The target was a bacterial DnaJ domain-containing protein, possibly a single domain of it.

Target sequence: MDKFEMIDKARKILGLGEETNREEIKEKYRELMKKYHPDKTSDNQEYLEKAKNINWAYSVITSYCDEYKFSFSREDIERMNPELKLNRQFGDDWLLK

Starting antibody Fv, with the heavy chain (HC) and light chain (LC) each numbered sequentially: VH: EVQLVESGGGLVKPGGSLRLSCAASGFTFSDYWMNWVRQAPGKGLEWVGRIIHGSDSAPTDYAAPVKGRFTISRDDSKNTLYLQMNSLKSEDTAVYYCTTPDEVTDDDDLFYYWGQGTLVTVSS VL: QSVLTQPPSVSGAPGQRVTISCTGSSSNFGDLRKFYWYQQLPGTAPKLIIYGNYKRPSGVPDRFSASKSGPSASLAITGLQAEDEADYYCQSTDLEENLGLVFGTGTKVTVL

Predicted complex (target, then binder):
């Protein structure tokens, strides 16, 4: 299983979309652990396996997040905020008049 | 400021029982996963168990050597964590720490705040 | 039960660099396993010094650093000082026998 497949599987186990934040990841983890904890269920063996998978998934996802390198380049900021590129290219020409 | 203060340690004979308490202050106790960690004299740290958030029937997890003998509970109205230790053995002799994560690290699987510990001695 | 194995002791002269290894038995995480490190000075409770594999809490000097590769992690102390003489523990998630956490076997650092 390669790194993408591990992260993608972990994301799906936690019920996360392809874009999320640390607060949602933590809230989902806490919610799933409470729901699928073997102490809280009549089928302890099945829920124990689900809870182990949830713990695995949380460790994988948060390790990925903790190692993620943020980019502050103009290209990446403008990709997420396309109005900045338009304002840079055209806004000052308007004001010179 | 966060404070964790353990109490209830002492001398007990093998097969006996003891209940430890951990008084917590400085944070919203009900939101935190709480842990017990022990350290035998001259030995390393050993995770004992934890209890997750929630008031009634909060799930607990235990290390294999204590499972079935130790019970962790919490009383959120009193900001207090408990460890009930039954069928005590000499290998349970240790300093017992109450510990919990913090909000800044945003991670439930670490131990940031620690109490001073309380000594439990199991000896005949 | 899961085991995180550390050397029992390491030593170094003041100013030198020492490293402490921490090795798990399972690698189903690939390179995504999380490790935490704690310093315990004599007679005190442990103190978190590394979280999120590499991050230092406020007040922990940058001469403490960590790395990892697969099932293994390493703590490095550079510019070794007398006050660094302590016991050091790694920690990770225990996913093999329970739903909890596991400490390493511990390493005593001696400053010569």
């Amino acid at each position: 299983m390669d790194k993408f497949e591990m992260i993608d599987k972990a994301r799906k186990i936690l019920g996360l979309g392809e874009e999320t934040n640390r607060e949602e990841i933590k809230e989902k983890y806490r919610e799933l652990m409470k729901k699928y904890h073997p102490d809280k269920t009549s089928d302890n063996q099945e829920y124990l396996e689900k809870a182990k998978n949830i713990n695995w998934a949380y460790s994988v996802i948060t390790s990925y997040c903790d190692e993620y390198k943020f980019s502050f380049s103009r290209e990446d900021i403008e990709r997420m905020n396309p109005e900045l590129k338009l304002n840079r290219q055209f806004g000052d020409d308007w004001l010179l008049k | 400021e966060v404070q964790l203060v353990e109490s209830g340690g002492g001398l007990v004979k093998p097969g006996g029982s003891l209940r430890l308490s951990c008084a917590a202050s400085g944070f919203t106790f009900s939101d935190y996963w709480m842990n017990w960690v022990r350290q035998a004299p001259g030995k390393g740290l050993e995770w004992v168990g934890r209890i997750i958030h929630g008031s009634d029937s909060a799930p607990t997890d235990y290390a294999a050597p204590v499972k079935g003998r130790f019970t962790i509970s919490r009383d959120d109205s009193k900001n207090t964590l408990y460890l009930q230790m039954n069928s005590l053995k000499s290998e349970d002799t240790a300093v017992y720490y109450c510990t919990t994560p913090d909000e800044v690290t945003d991670d439930d699987d670490l131990f940031y705040y620690w109490g001073q510990g309380t000594l439990v001695t199991v000896s005949s | 039960q899961s085991v995180l194995t550390q050397p029992p002791s390491v030593s170094g002269a003041p100013g030198q660099r020492v490293t402490i290894s921490c090795t798990g038995s399972s690698s189903n995480f690939g390179d995504l396993r999380k490790f935490y490190w704690y310093q315990q000075l004599p007679g005190t409770a442990p103190k978190l010094i590394i979280y999120g594999n590499y991050k230092r809490p406020s007040g922990v000097p940058d001469r403490f650093s960590a790395s990892k590769s697969g099932p293994s992690a390493s703590l490095a102390i550079t510019g070794l000082q007398a006050e660094d003489e302590a016991d050091y523990y790694c920690q990770s998630t225990d996913l093999e026998e329970n739903l909890g956490l596991v400490f390493g076997t511990g390493t005593k650092v001696t400053v010569l």

All structures and binding outcomes here were computed, not measured.

## Design 1: HC P59Y

HC Pro59, in CDR-H2 of the starting parent, rested against target His37. The predicted call for P59Y was that binding went down. The variant could not be placed reliably on the target. Tyrosine may have been too bulky here, or the loop may have needed proline's rigidity.

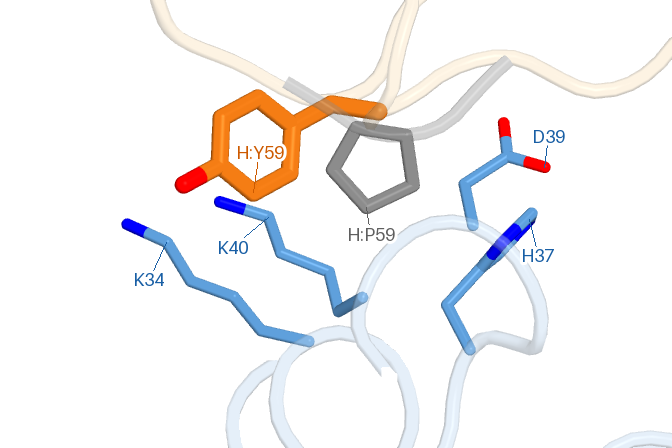
HC P59Y laid onto the parent's pose near target Lys34, His37, Asp39 and Lys40, with the old side chain gray, the new one orange and target residues blue. The close-ups each come from a single predicted structure, whose polar contacts are dashed; only those that persist from model to model count as bonds in the text.

## Design 2: HC I52D, LC F29I and LC L95F

HC Ile52 (CDR-H2) touched target Lys34, LC Phe29 (CDR-L1) touched target Trp56 and Ser59, and LC Leu95 (CDR-L3) touched target Asn55 and Trp56. Set against the parent, the triple variant's predicted binding was indistinguishable, and it was not kept.

HC Asp52 formed a salt bridge with target Arg30. LC Ile29 met target Trp56 and Val60, and LC Phe95 met Trp56 and Ser59. However, HC Asp31 lost its backbone hydrogen bond to target Arg30, and HC Trp33 lost contact with Tyr29 and Arg30. Gains and losses may have cancelled.

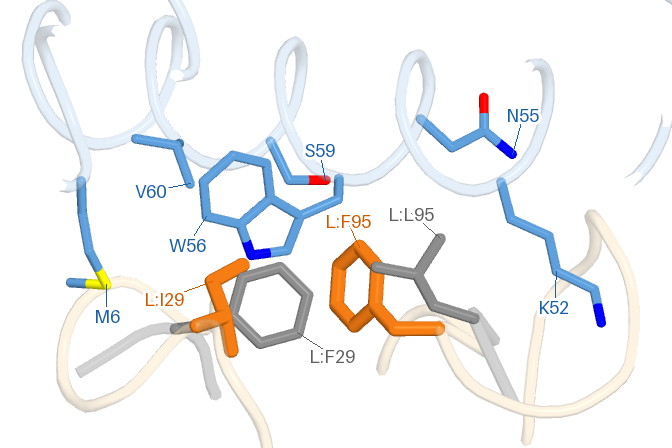
LC F29I and L95F with target Lys52, Asn55, Trp56, Ser59 and Val60.

## Design 3: LC L95N

L95N replaced the leucine lying against target Asn55 and Trp56. On evaluation, this binder was predicted to bind more weakly than the parent. Its placement was uncertain. Since phenylalanine had been tolerated alongside other mutations, the indole of target Trp56 probably preferred a nonpolar neighbor to a small amide.

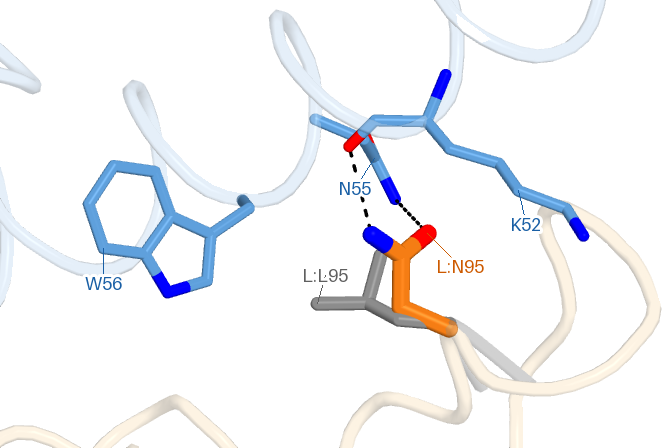
LC L95N with target Lys52, Asn55 and Trp56.

## Design 4: LC L99K

LC Leu99, in CDR-L3, nestled among target His37, Pro38, Leu48, Ala51 and Lys52. Per the model, L99K probably impaired recognition of the target. No dependable binding mode emerged. Lysine would have brought a charge into a largely nonpolar pocket, close to the like charge of target Lys52.

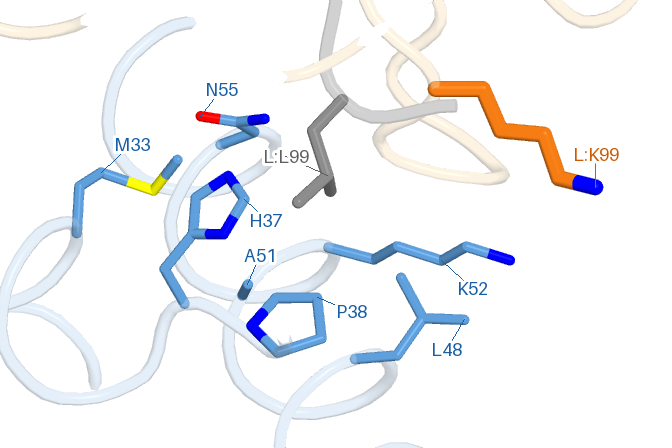
LC L99K laid onto the parent's pose among target Met33, His37, Pro38, Leu48, Ala51 and Lys52.

## Design 5: LC N28E

LC Asn28, in CDR-L1, made a backbone hydrogen bond with target Trp56. Against the parent, N28E lost on predicted affinity. The complex was too uncertain to assign contacts. A longer, charged side chain may have been awkward beside the indole, though the old bond alone did not explain the result.

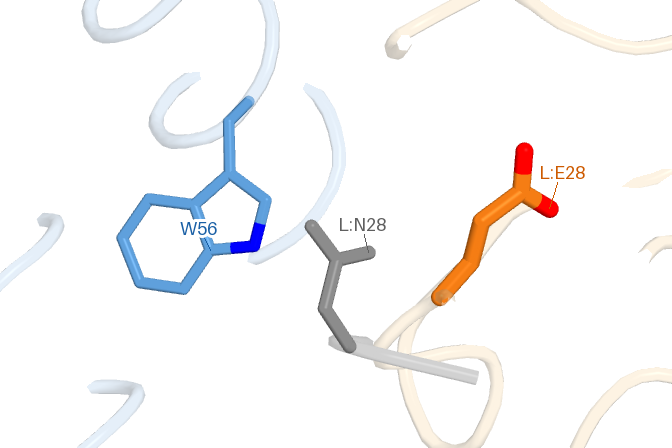
LC N28E laid onto the parent's pose beside target Trp56.

## Design 6: HC I52Y

I52Y put an aromatic ring in place of the isoleucine touching target Lys34. The computed call was that binding went up, and this design became the parent.

HC Tyr52 lay against target Met33 and His37. Its neighbor HC His53 gained a backbone hydrogen bond to target Lys34, while HC Asp61 lost its packing against His37. The broad ring probably covered the methionine and histidine side chains, which isoleucine had not reached.

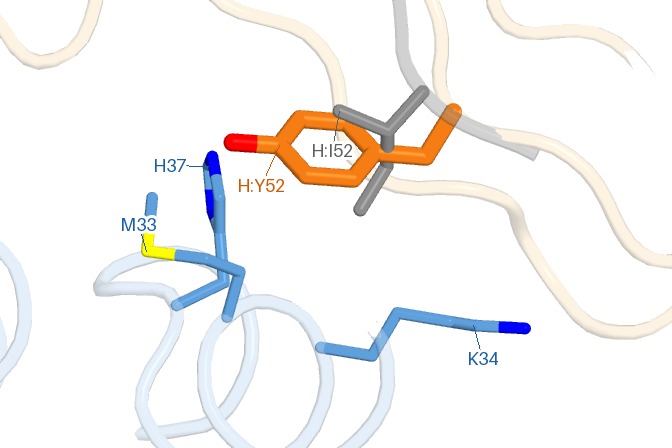
HC I52Y with target Met33, Lys34 and His37.

## Design 7: HC D109V

HC Asp109, in CDR-H3, hydrogen-bonded to target Tyr29. When D109V was set against the parent, its modelled binding was far inferior. No trustworthy pose was obtained. Valine's side chain cannot accept a hydrogen bond from a tyrosine hydroxyl, and its branching may also have disturbed the loop.

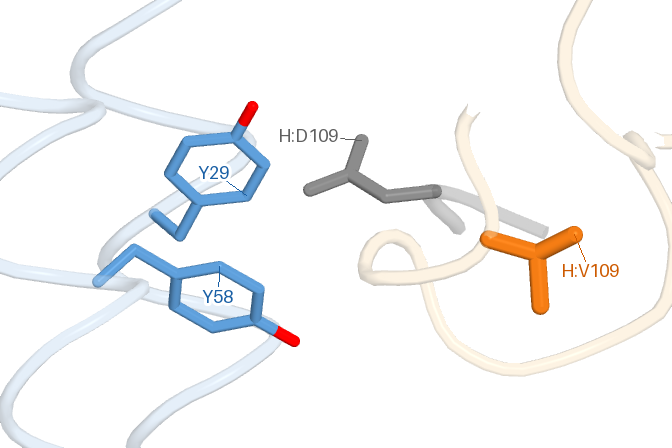
HC D109V with target Tyr29 and Tyr58.

## Design 8: HC R50L

HC Arg50, in CDR-H2, only grazed target Tyr29 and Met33. Once evaluated, R50L was expected to bind more weakly than the parent. Its position on the target was unresolved. Such slight contacts did not explain the loss; the arginine may have supported the antibody's own loops.

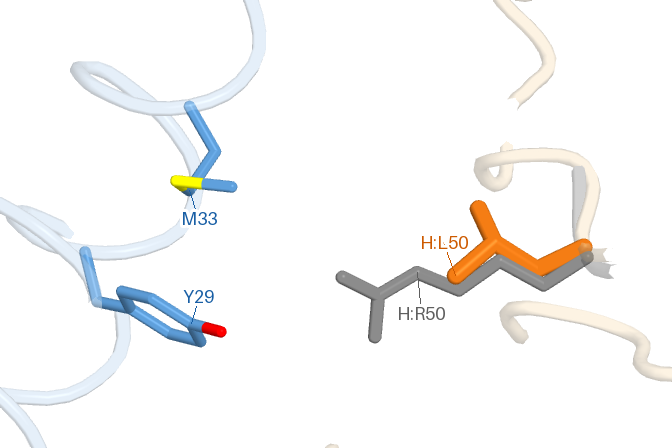
HC R50L laid onto the parent's pose near target Tyr29 and Met33.

## Design 9: HC D106K

HC Asp106, in CDR-H3, formed a salt bridge with target Lys26. Per the model, D106K probably impaired recognition severely. The variant had no well-defined docking. Reversing the charge likely turned attraction into repulsion on a basic stretch of the target.

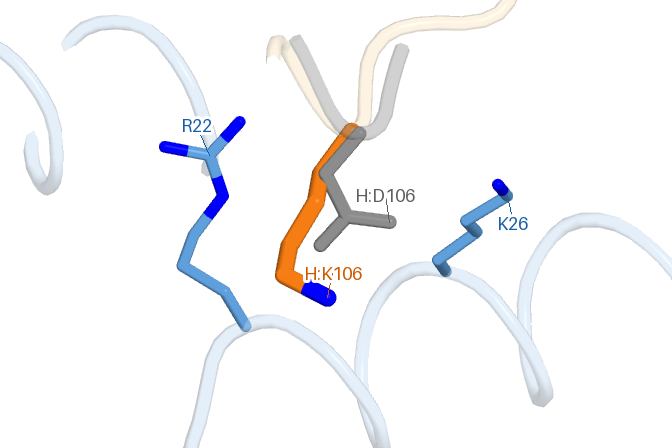
HC D106K with target Arg22 and Lys26.

## Design 10: HC D108E

HC Asp108, also in CDR-H3, was salt-bridged to target Arg30. Against the parent, D108E lost on computed affinity. No firm arrangement of the complex was found. The charge was unchanged, so the extra methylene may have fitted poorly in this particular parent, but the contacts offered no clear explanation.

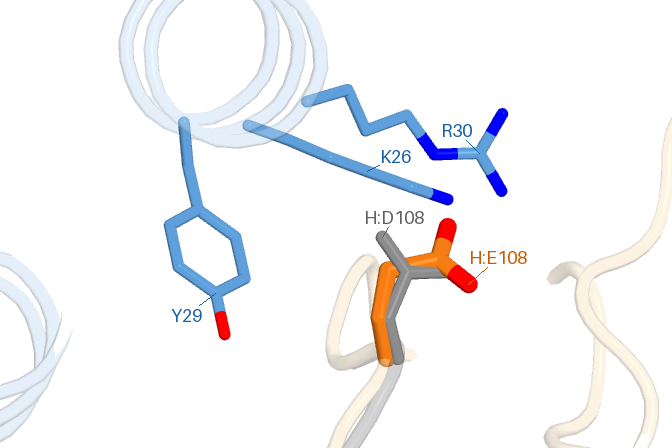
HC D108E laid onto the parent's pose near target Lys26, Tyr29 and Arg30.

## Design 11: LC L32V

LC Leu32, in CDR-L1, touched target Lys3, Ile7, Val60, Ser63 and Tyr64, with a backbone hydrogen bond to Ser63. For L32V, the predicted call was a rise in binding. It became the parent, carrying HC I52Y with it.

LC Val32 sat against target Trp56, Ser59 and Val60. LC Asp31 lost its salt bridge to target Lys3 and LC Phe29 lost contact with Val60, but LC Lys34 was no longer near the like charge of target Arg22. The shorter side chain probably let the loop settle differently along the helix, which mattered more than the contacts given up.

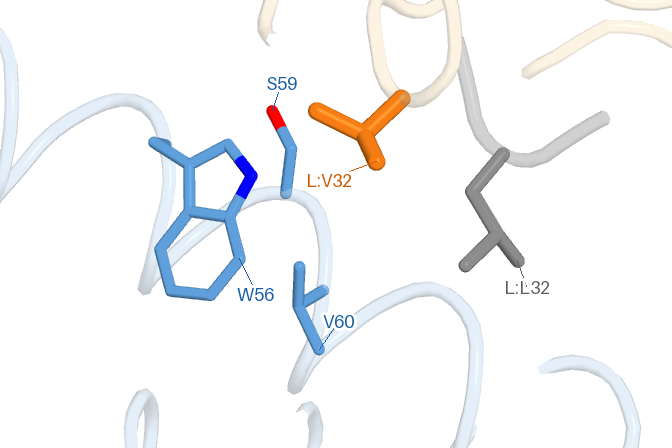
LC L32V with target Trp56, Ser59 and Val60, the old binder laid onto the new pose.

## Design 12: HC S57D, HC D108Y and LC N28T

HC Ser57 (CDR-H2) brushed target Lys40, HC Asp108 paired with target Arg30, and LC Asn28 now only skimmed target Trp56. Set against the parent, this variant's predicted binding was superior, and all three mutations were carried forward.

HC Asp57 made a backbone hydrogen bond with target Lys40. HC Tyr108 traded the salt bridge for packing against target Lys26, Tyr29, Arg30 and Tyr58, while LC Thr28 made no lasting contact. New backbone hydrogen bonds joined HC Asp106 to target Tyr58 and LC Val32 to target Ser59, though LC Lys34 lost its salt bridge to target Asp66. An acid near lysine and a ring among aromatic and long side chains were both plausible gains, but no single mutation could be credited.

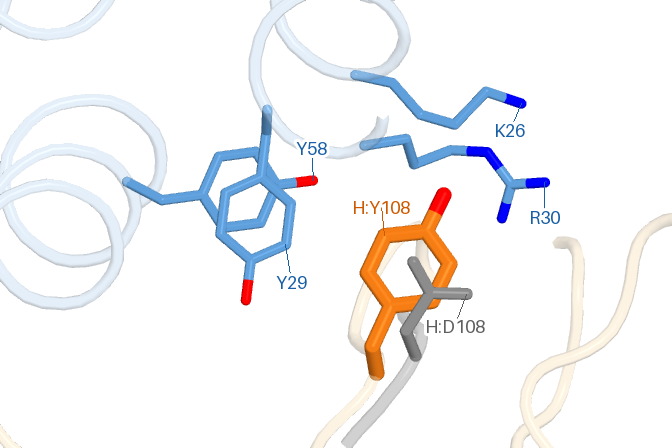
HC D108Y with target Lys26, Tyr29, Arg30 and Tyr58.

## Design 13: LC F29Y

By now LC Phe29 had no persistent contact with the target. Evaluation of F29Y predicted binding about as strong as the parent's, and the parent was retained.

LC Tyr29 hydrogen-bonded to target Glu49, lay against Lys52 and Trp56, and made a backbone hydrogen bond with Trp56. HC Pro59 also reached target Lys40. The added contacts brought no evident benefit, perhaps because the new hydrogen bonds merely replaced bonds to water.

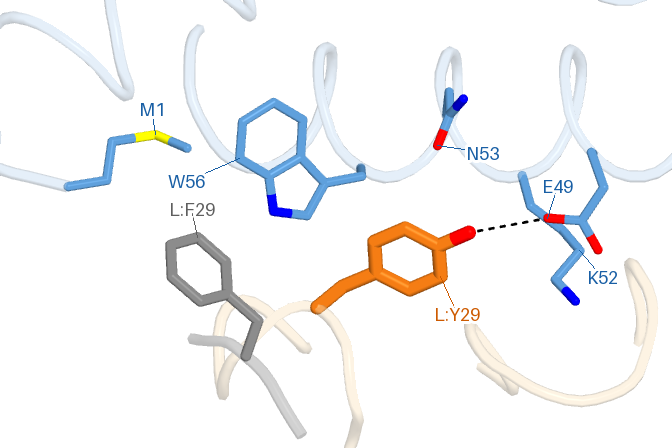
LC F29Y with target Glu49, Lys52, Asn53 and Trp56.

## Design 14: HC Y108E

HC Tyr108 lay among target Lys26, Tyr29, Arg30 and Tyr58. Per the model, Y108E probably left recognition intact. The parent kept its tyrosine.

HC Glu108 touched target Tyr29 and Arg30 and restored the salt bridge to Arg30, while small contacts came and went elsewhere. Ion pairing apparently substituted for ring packing, so tyrosine itself was not clearly the source of Design 12's gain. Glutamate had fared worse than aspartate in Design 10, suggesting that its effect depended on the surrounding mutations.

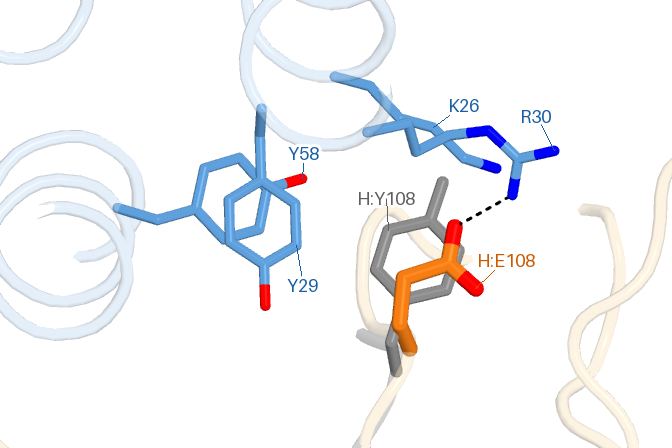
HC Y108E with target Lys26, Tyr29, Arg30 and Tyr58.

## Design 15: HC P101N

HC Pro101, in CDR-H3, made no regular contact with the target. Against the parent, P101N tied on predicted affinity and was not adopted. HC Asn101 also stayed clear of the target, and the loop seemed not to need proline here.

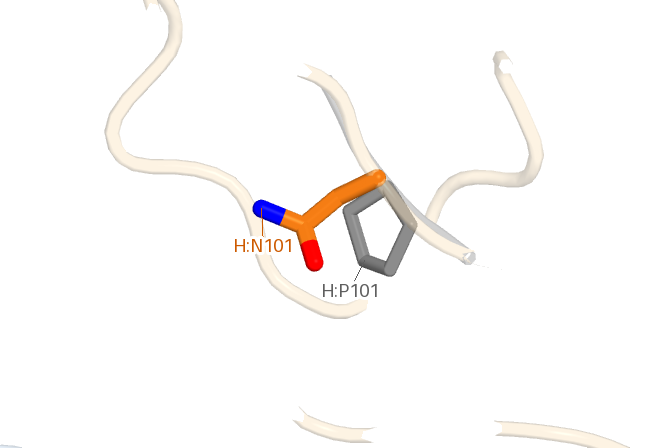
HC P101N, with no target residue close enough to be drawn.

## Design 16: HC D31N

HC Asp31, in CDR-H1, made a backbone hydrogen bond with target Arg30. The computed call for D31N was that binding stayed flat, so the parent stood. HC Asn31 preserved that bond, and HC Pro59 gained contact with target Lys40. A bond through the backbone probably had little need of the side-chain charge.

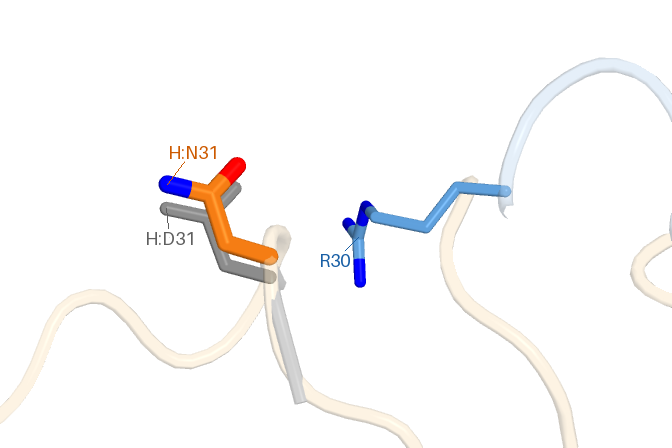
HC D31N with target Arg30.

## Final design and what the predictions favored

The best was Design 12, carrying HC I52Y, S57D and D108Y with LC N28T and L32V. It was predicted to bind far better than the start, with a confidently modelled interface.

Final sequence: VH: EVQLVESGGGLVKPGGSLRLSCAASGFTFSDYWMNWVRQAPGKGLEWVGRIYHGSDDAPTDYAAPVKGRFTISRDDSKNTLYLQMNSLKSEDTAVYYCTTPDEVTDDYDLFYYWGQGTLVTVSS VL: QSVLTQPPSVSGAPGQRVTISCTGSSSTFGDVRKFYWYQQLPGTAPKLIIYGNYKRPSGVPDRFSASKSGPSASLAITGLQAEDEADYYCQSTDLEENLGLVFGTGTKVTVL

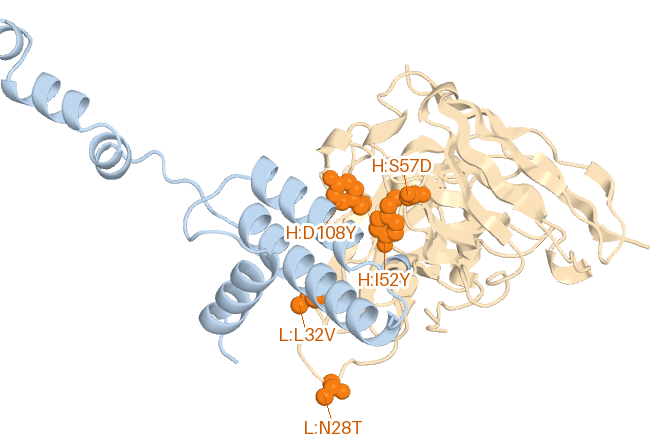
The final complex, target pale blue and binder pale orange, with side chains that differ from the start as orange spheres.

The predictions favored aromatic cover for target Met33 and His37 from HC Tyr52, next to HC Trp33, which stayed against target Tyr29, Arg30 and Met33. They favored nonpolar residues on the light chain: a compact valine at LC 32 against target Trp56, Ser59 and Val60, leucine at LC 99 by target Pro38, Leu48 and Ala51, and a hydrophobic side chain at LC 95.

Target Lys26 called for an acid at HC 106. Aspartate was also preferred to valine at HC 109, although its bond to target Tyr29 was not evident in the final complex. HC 108, facing target Arg30, accepted tyrosine or glutamate in the final background. LC 29, HC 31 and HC 101 tolerated the substitutions tried.

The predictions argued against lysine at HC 106 or LC 99, asparagine at LC 95, glutamate at LC 28, tyrosine in place of HC Pro59, and leucine in place of HC Arg50, despite that arginine's slight contact with the target.